# Reshaping a helical minibinder against an ImmA/IrrE endopeptidase

The starting design is an 85-residue, three-helix minibinder with no reliably predicted position on its target, an ImmA/IrrE family metallo-endopeptidase from Weissella paramesenteroides. Structures and outcomes here are computed, not measured, and reflect a model's assessment of each variant's interface.

Target sequence: MKLPNEVNVSGINYRVSEVNQIEHDDANWGVTIYETHQIQIKKSLDKERKRQIFIHEVLHAVFFESGYKEHDEEMIDRISTTLAGTLKKQGNSLNYLV

Starting binder: DEDEEIIDEYVFEFLSFISELVKASNSGDSEADWEELFNSLYESLDSMDEVLDAFKKGNPDEAKKAFKKMRKRFKKRIKKLKEEQ

Structure prediction before any mutation:
Amino acid sequence: MKLPNEVNVSGINYRVSEVNQIEHDDANWGVTIYETHQIQIKKSLDKERKRQIFIHEVLHAVFFESGYKEHDEEMIDRISTTLAGTLKKQGNSLNYLV
Amino acid sequence: DEDEEIIDEYVFEFLSFISELVKASNSGDSEADWEELFNSLYESLDSMDEVLDAFKKGNPDEAKKAFKKMRKRFKKRIKKLKEEQ
């Protein structure tokens, strides 16, 4: 999956970038920076993991921009894992959904 | 890569549904009904699992039907949440 350069969350554009290291912690795979509207994903992750972490960070932005101070990590992990873990097989064109 | 773009469009539309659902759940004066929000999110995930399973099996017609069904359920859920405000 090629990550988009930006994503709109509740009318706010978050800038998406791939970086070599998240902050100063090599154990971090992604971060959502609310103050500057950025989502950063660790560049070294494989394709499927990048997809999962991107979805994970987008969900944090969704909850934050909706006014939630606490985000349920179990729910976010379940959504991101489900969407990333089962999307490896190709389907046909989206024209069937228009 | 092209098939991944198609699946990504489904994922983006699903995330848009989730964003609208979360926003609608927090737009009233009451913030106390977190259980109803989480139940709605879990139901949305179950619907999306059906779509993704159809893609995994290589059955685009089944995936299209499941996605349309999910879209209808989502729109009904959002409408109900707005009426409860």

Each trial modifies the best design so far, called the reference, and is compared with it.

## Trial 1: glutamate 4 to arginine, leucine 15 to methionine

With arginine 4 and methionine 15 in the binder's first helix, the modelled interface deteriorates. Neither version docks convincingly, so contacts cannot say whether the charge reversal or the more flexible side chain is responsible.

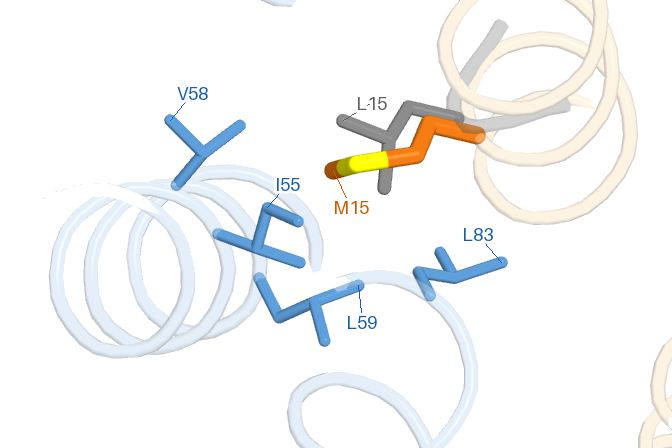
Leucine 15 to methionine, old side chain gray and new orange, with target Ile55, Val58, Leu59 and Leu83 in blue. Only one of the repeated predictions is pictured each time, with dashes for its possible hydrogen bonds; a bond that most other predictions lack is treated as absent in the text.

## Trial 2: glutamate 4 to threonine

Threonine at binder position 4 leaves the modelled interface about the same. Removing this negative charge does not settle the binder's placement, and the start remains the reference.

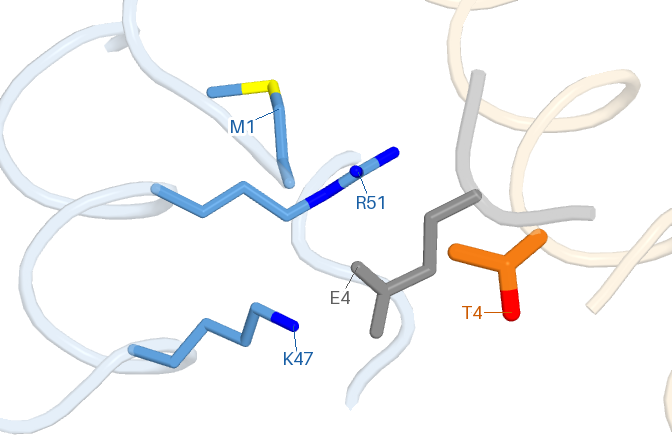
Glutamate 4 to threonine, with target Met1, Lys47 and Arg51.

## Trial 3: leucine 41 to histidine

When histidine replaces Leu41 in the binder's second helix, the modelled interface deteriorates. A polar ring may be unwelcome on a hydrophobic helix face, but there is no dependable pose to check this against.

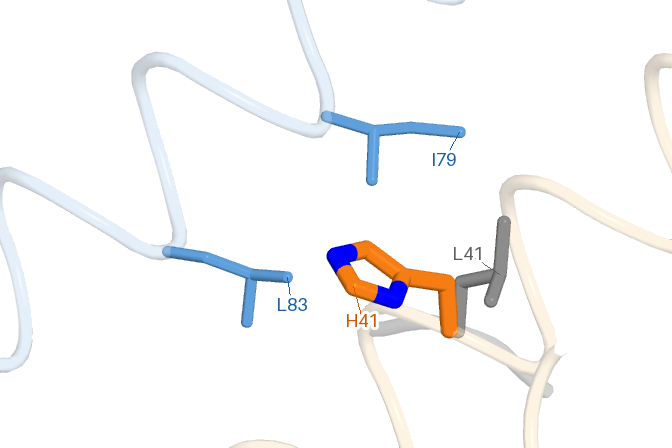
Leucine 41 to histidine, old binder overlaid on the new pose, with target Ile79 and Leu83.

## Trial 4: glutamate 9 to lysine, tyrosine 10 to phenylalanine

Lysine 9 and phenylalanine 10 enter the binder's first helix, and the modelled interface is essentially unchanged. Neither makes a consistent contact with the target, and neither is kept.

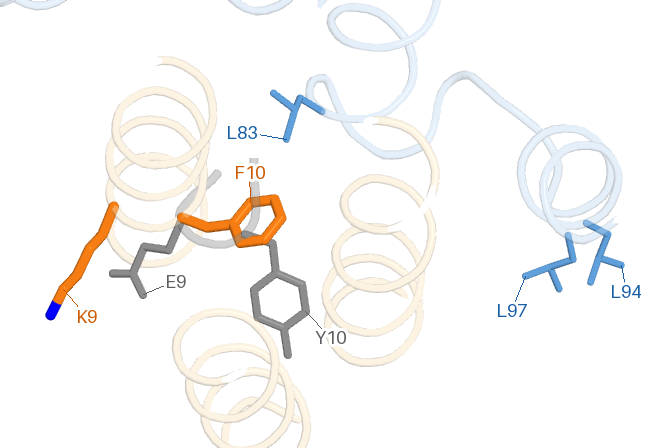
Glutamate 9 to lysine and tyrosine 10 to phenylalanine, with target Leu83, Leu94 and Leu97.

## Trial 5: proline 60 to glutamine, phenylalanine 67 to tyrosine

With glutamine 60 and tyrosine 67 in the binder's third helix, the modelled interface stays about level. The added polar groups leave docking uncertain, and the reference stands.

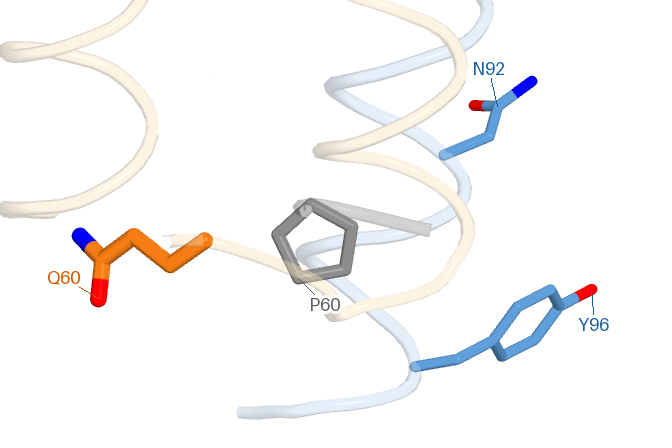
Proline 60 to glutamine, with target Asn92 and Tyr96.

## Trial 6: methionine 48 to glycine, lysine 68 to threonine

The binder takes glycine 48 in its second helix and threonine 68 in its third, and the modelled interface deteriorates. Both are poorer helix formers than the residues they replace, which might loosen the fold; no reliable contacts are available.

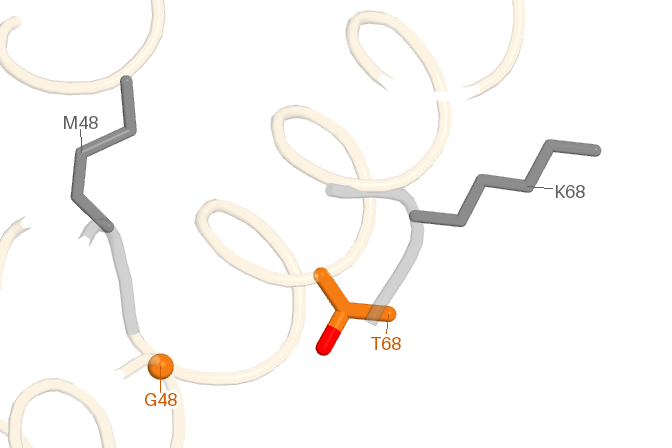
Methionine 48 to glycine and lysine 68 to threonine, old binder overlaid on the new pose, with no target residue near enough to draw.

## Trial 7: valine 22 to proline

Proline replaces binder Val22, and the modelled interface deteriorates. Placement remains unresolved, but proline lacks the backbone hydrogen a helix needs and plausibly distorts the first helix.

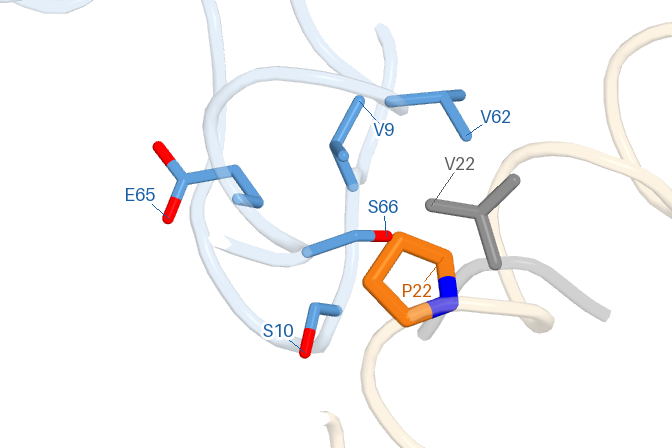
Valine 22 to proline, old binder overlaid on the new pose, with target Ser10, Val62, Glu65 and Ser66.

## Trial 8: glutamate 36 to aspartate, phenylalanine 38 to lysine

With aspartate 36 and lysine 38 in the binder's second helix, the modelled interface improves. There is now a definable pose, in which Lys38 forms a salt bridge with target Asp72 and lies against target Met75. Lysine suits this spot, offering a charged tip to the carboxylate and a hydrocarbon stem to the methionine.

Binder Asp36 has no persistent target partner, so Lys38 is the likelier contributor, though the trial does not separate them. Both carry forward.

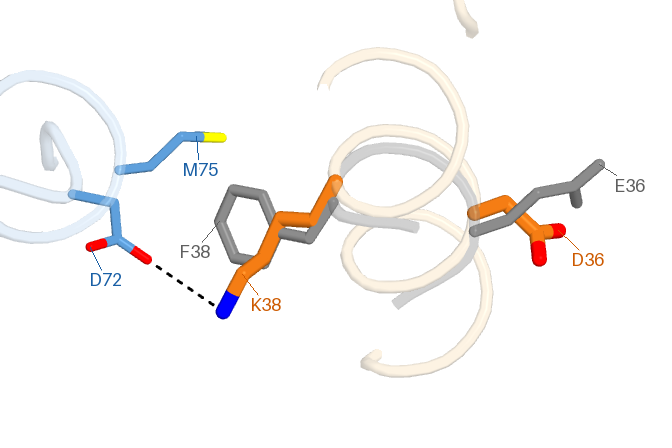
Phenylalanine 38 to lysine and glutamate 36 to aspartate, with target Asp72 and Met75.

## Trial 9: alanine 32 to isoleucine

Isoleucine replaces Ala32 in the loop between the binder's first two helices, and the modelled interface improves. Alanine had no stable target contact, whereas isoleucine grazes Tyr68 in a target loop. Binder Ser25 also gains a hydrogen bond to that tyrosine.

Meanwhile, binder Glu4 loses its salt bridge to target Arg51, and binder Ile7 leaves target Leu87. Engagement around Tyr68 seems to outweigh those losses, and Ile32 is kept.

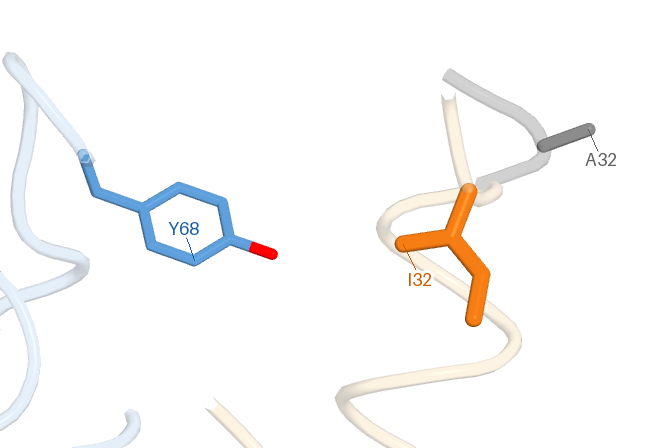
Alanine 32 to isoleucine, old binder overlaid on the new pose, with target Tyr68.

## Trial 10: methionine 48 to leucine, leucine 52 to valine

Given leucine 48 and valine 52 in the binder's second helix, the modelled interface deteriorates. Leu48 rests on target Leu83 as methionine did, and Val52 sits against target Thr86, which leucine only brushed. Binder Ile7, Ile18 and Phe55 gain packing with target Leu87, Leu59 and Gln90, respectively. These contacts do not explain the decline, and the pair is dropped.

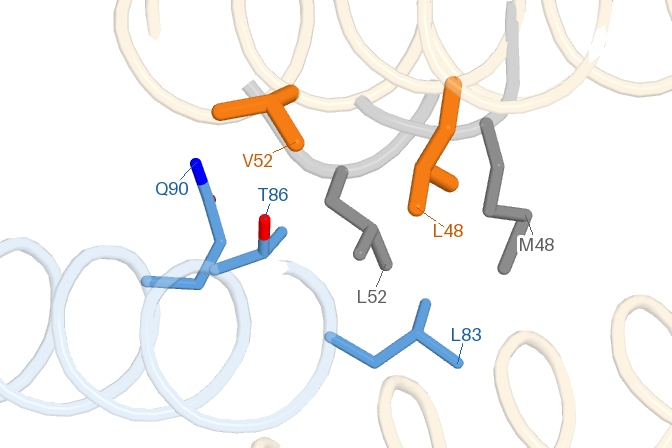
Leucine 52 to valine and methionine 48 to leucine, with target Leu83, Thr86 and Gln90.

## Trial 11: valine 22 to leucine

When binder Val22 becomes leucine, the modelled interface improves. Valine touched target Val62, Phe63 and Tyr68; leucine gives up Val62, keeps the aromatic rings and adds a backbone hydrogen bond to Tyr68.

Nearby, binder Ile18 meets target Leu59, binder Lys23 meets target Ser66, and binder Asn26 hydrogen-bonds to the backbone of target Gly67, although binder Ser25 loses its bond to Tyr68. Leucine's longer reach and greater helix preference may seat this stretch better. It joins the reference.

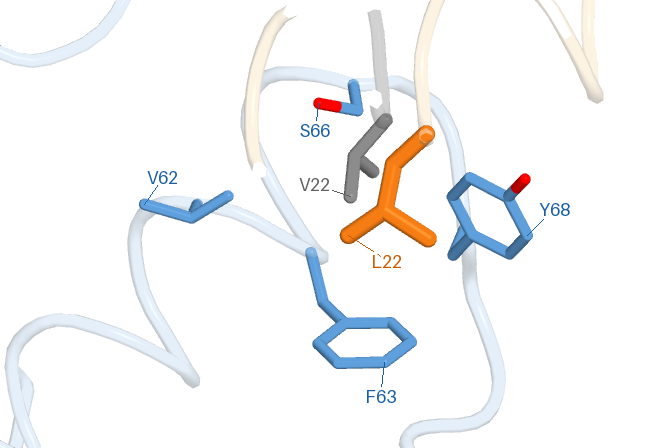
Valine 22 to leucine, with target Val62, Phe63, Ser66 and Tyr68.

## Trial 12: leucine 22 to methionine, aspartate 46 to tryptophan

The binder receives methionine 22 and tryptophan 46, and the modelled interface deteriorates. Met22 reproduces leucine's contacts, while Trp46 on the second helix, like the aspartate before it, finds no lasting target partner.

Binder Phe12 and Lys23 lose their packing on target Met1 and Ser66, while binder Glu4 picks up Met1 and binder Ser19 hydrogen-bonds to target Ser10. Methionine's flexibility or an exposed tryptophan could be the cost. Neither is retained.

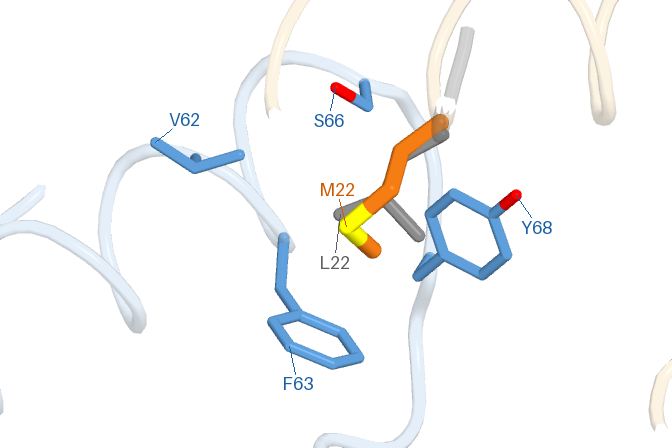
Leucine 22 to methionine, with target Val62, Phe63, Ser66 and Tyr68.

## Trial 13: leucine 15 to tyrosine

With tyrosine in place of binder Leu15, the modelled interface deteriorates sharply. Leucine nestled among Ile55, Leu59 and Leu83 on the target's helices; now the binder cannot be placed with confidence. This aliphatic patch probably has neither room for the ring nor a partner for its hydroxyl.

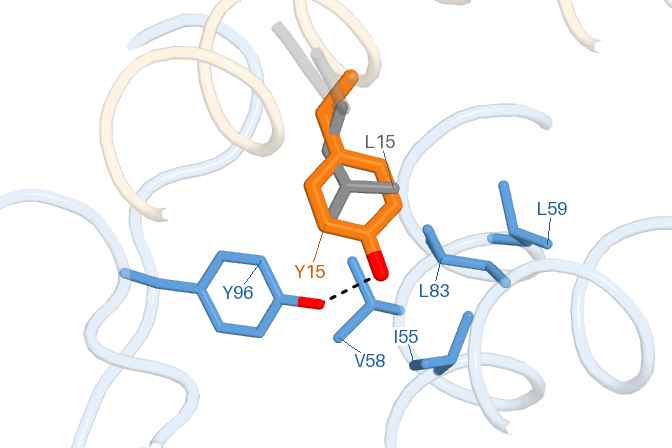
Leucine 15 to tyrosine, with target Ile55, Val58, Leu59, Leu83 and Tyr96.

## Trial 14: phenylalanine 12 to leucine, methionine 48 to alanine

Leucine 12 and alanine 48 go into the binder, and the modelled interface deteriorates severely. Phe12 had covered target Met1 and Phe54, and Met48 had leaned on target Leu83. With both shortened, no reliable pose remains. Lost hydrophobic packing is a reasonable explanation, though neither change can be singled out. The reference holds.

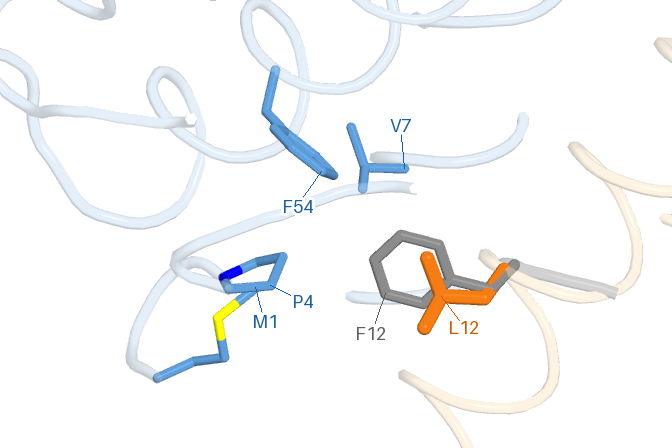
Phenylalanine 12 to leucine, with target Met1, Pro4, Val7 and Phe54.

## Trial 15: serine 25 to tyrosine, aspartate 49 to glutamate

With tyrosine 25 in the binder's first helix and glutamate 49 in its second, the modelled interface improves. Tyr25 only skims target Tyr68, as serine did. Position 49 trades a salt bridge with target Lys89 for a hydrogen bond and packing with target Thr82, perhaps enabled by glutamate's extra methylene.

Binder Leu37 gains contact with target Tyr68, while binder Ile18 leaves target Leu59 and Ile79, and binder Leu45 leaves target Leu83. Credit cannot be divided between the changes, and both are kept.

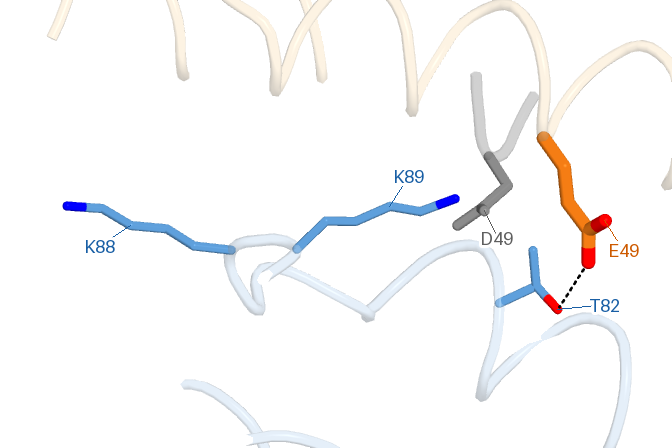
Aspartate 49 to glutamate, with target Thr82, Lys88 and Lys89.

## Trial 16: isoleucine 7 to alanine, asparagine 26 to lysine

Alanine 7 and lysine 26 in the binder's first helix leave the modelled interface much as it was. Ile7 lightly touched target Arg51, whereas Ala7 lies against target Leu87. Lys26 keeps asparagine's hydrogen bond to the target's Gly67 backbone and its contact with Tyr68, but exchanges the Ser66 backbone bond for packing on Gly67. Binder Met48 loses target Leu83. The trades may roughly cancel, and the pair is not adopted.

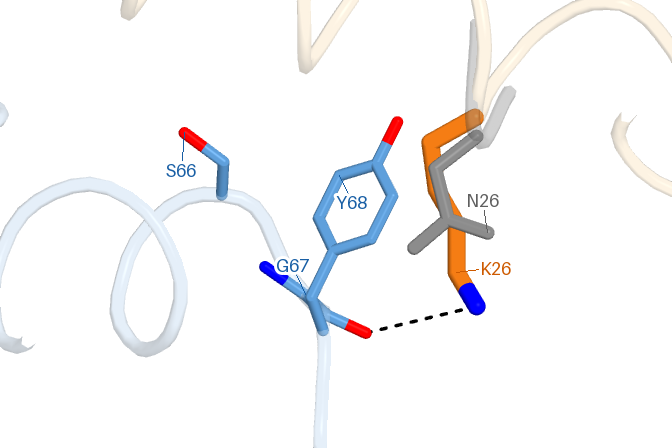
Asparagine 26 to lysine, with target Ser66, Gly67 and Tyr68.

## The final design

The best design comes from trial 15, with a confidently predicted interface far better than the start's. It carries valine 22 to leucine, serine 25 to tyrosine, alanine 32 to isoleucine, glutamate 36 to aspartate, phenylalanine 38 to lysine and aspartate 49 to glutamate.

Final binder: DEDEEIIDEYVFEFLSFISELLKAYNSGDSEIDWEDLKNSLYESLDSMEEVLDAFKKGNPDEAKKAFKKMRKRFKKRIKKLKEEQ

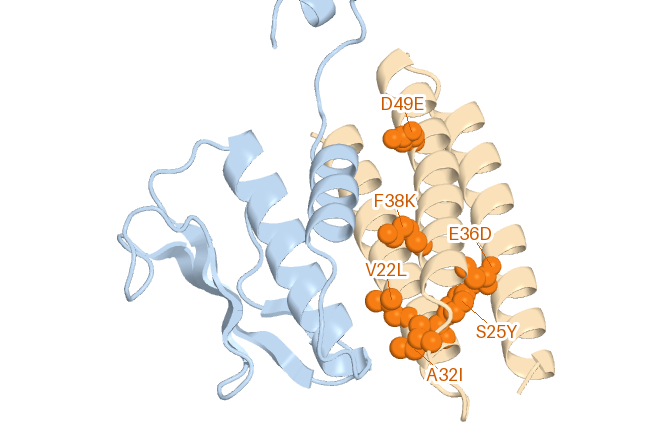
The final complex, target pale blue and binder pale orange, with side chains that differ from the start as orange spheres.

## What this target wants from a binder

The predictions favor a hydrophobic face built from the binder's first two helices. Leucine suits position 15, against target Leu59 and Leu83, and binder Val11, Phe14, Met48 and Leu52 also gather around Leu83. Aromatic Phe12 covers target Met1 and Phe54, while binder Leu41, Tyr42 and Leu45 follow the target helix from Met75 to Thr82.

Target Tyr68 is another focus, favoring nonpolar neighbors such as binder Leu22, Ile32, Trp34 and Leu37. Beside it, a hydrogen-bond donor at binder position 26 reaches the target backbone.

Around this core, the models favor complementary polar groups: lysine at 38 for target Asp72, glutamate at 49 for target Thr82, and acidic residues at 4, 8 and 53 for target Lys47, Arg51 and Lys89, respectively.

The predictions argue against tyrosine at binder position 15 and, in the starting background, proline at 22 or histidine at 41. They also disfavor shrinking Phe12 and Met48 together. Every replacement of Met48 accompanied a decline, though always alongside another change, so methionine is the cautious choice there.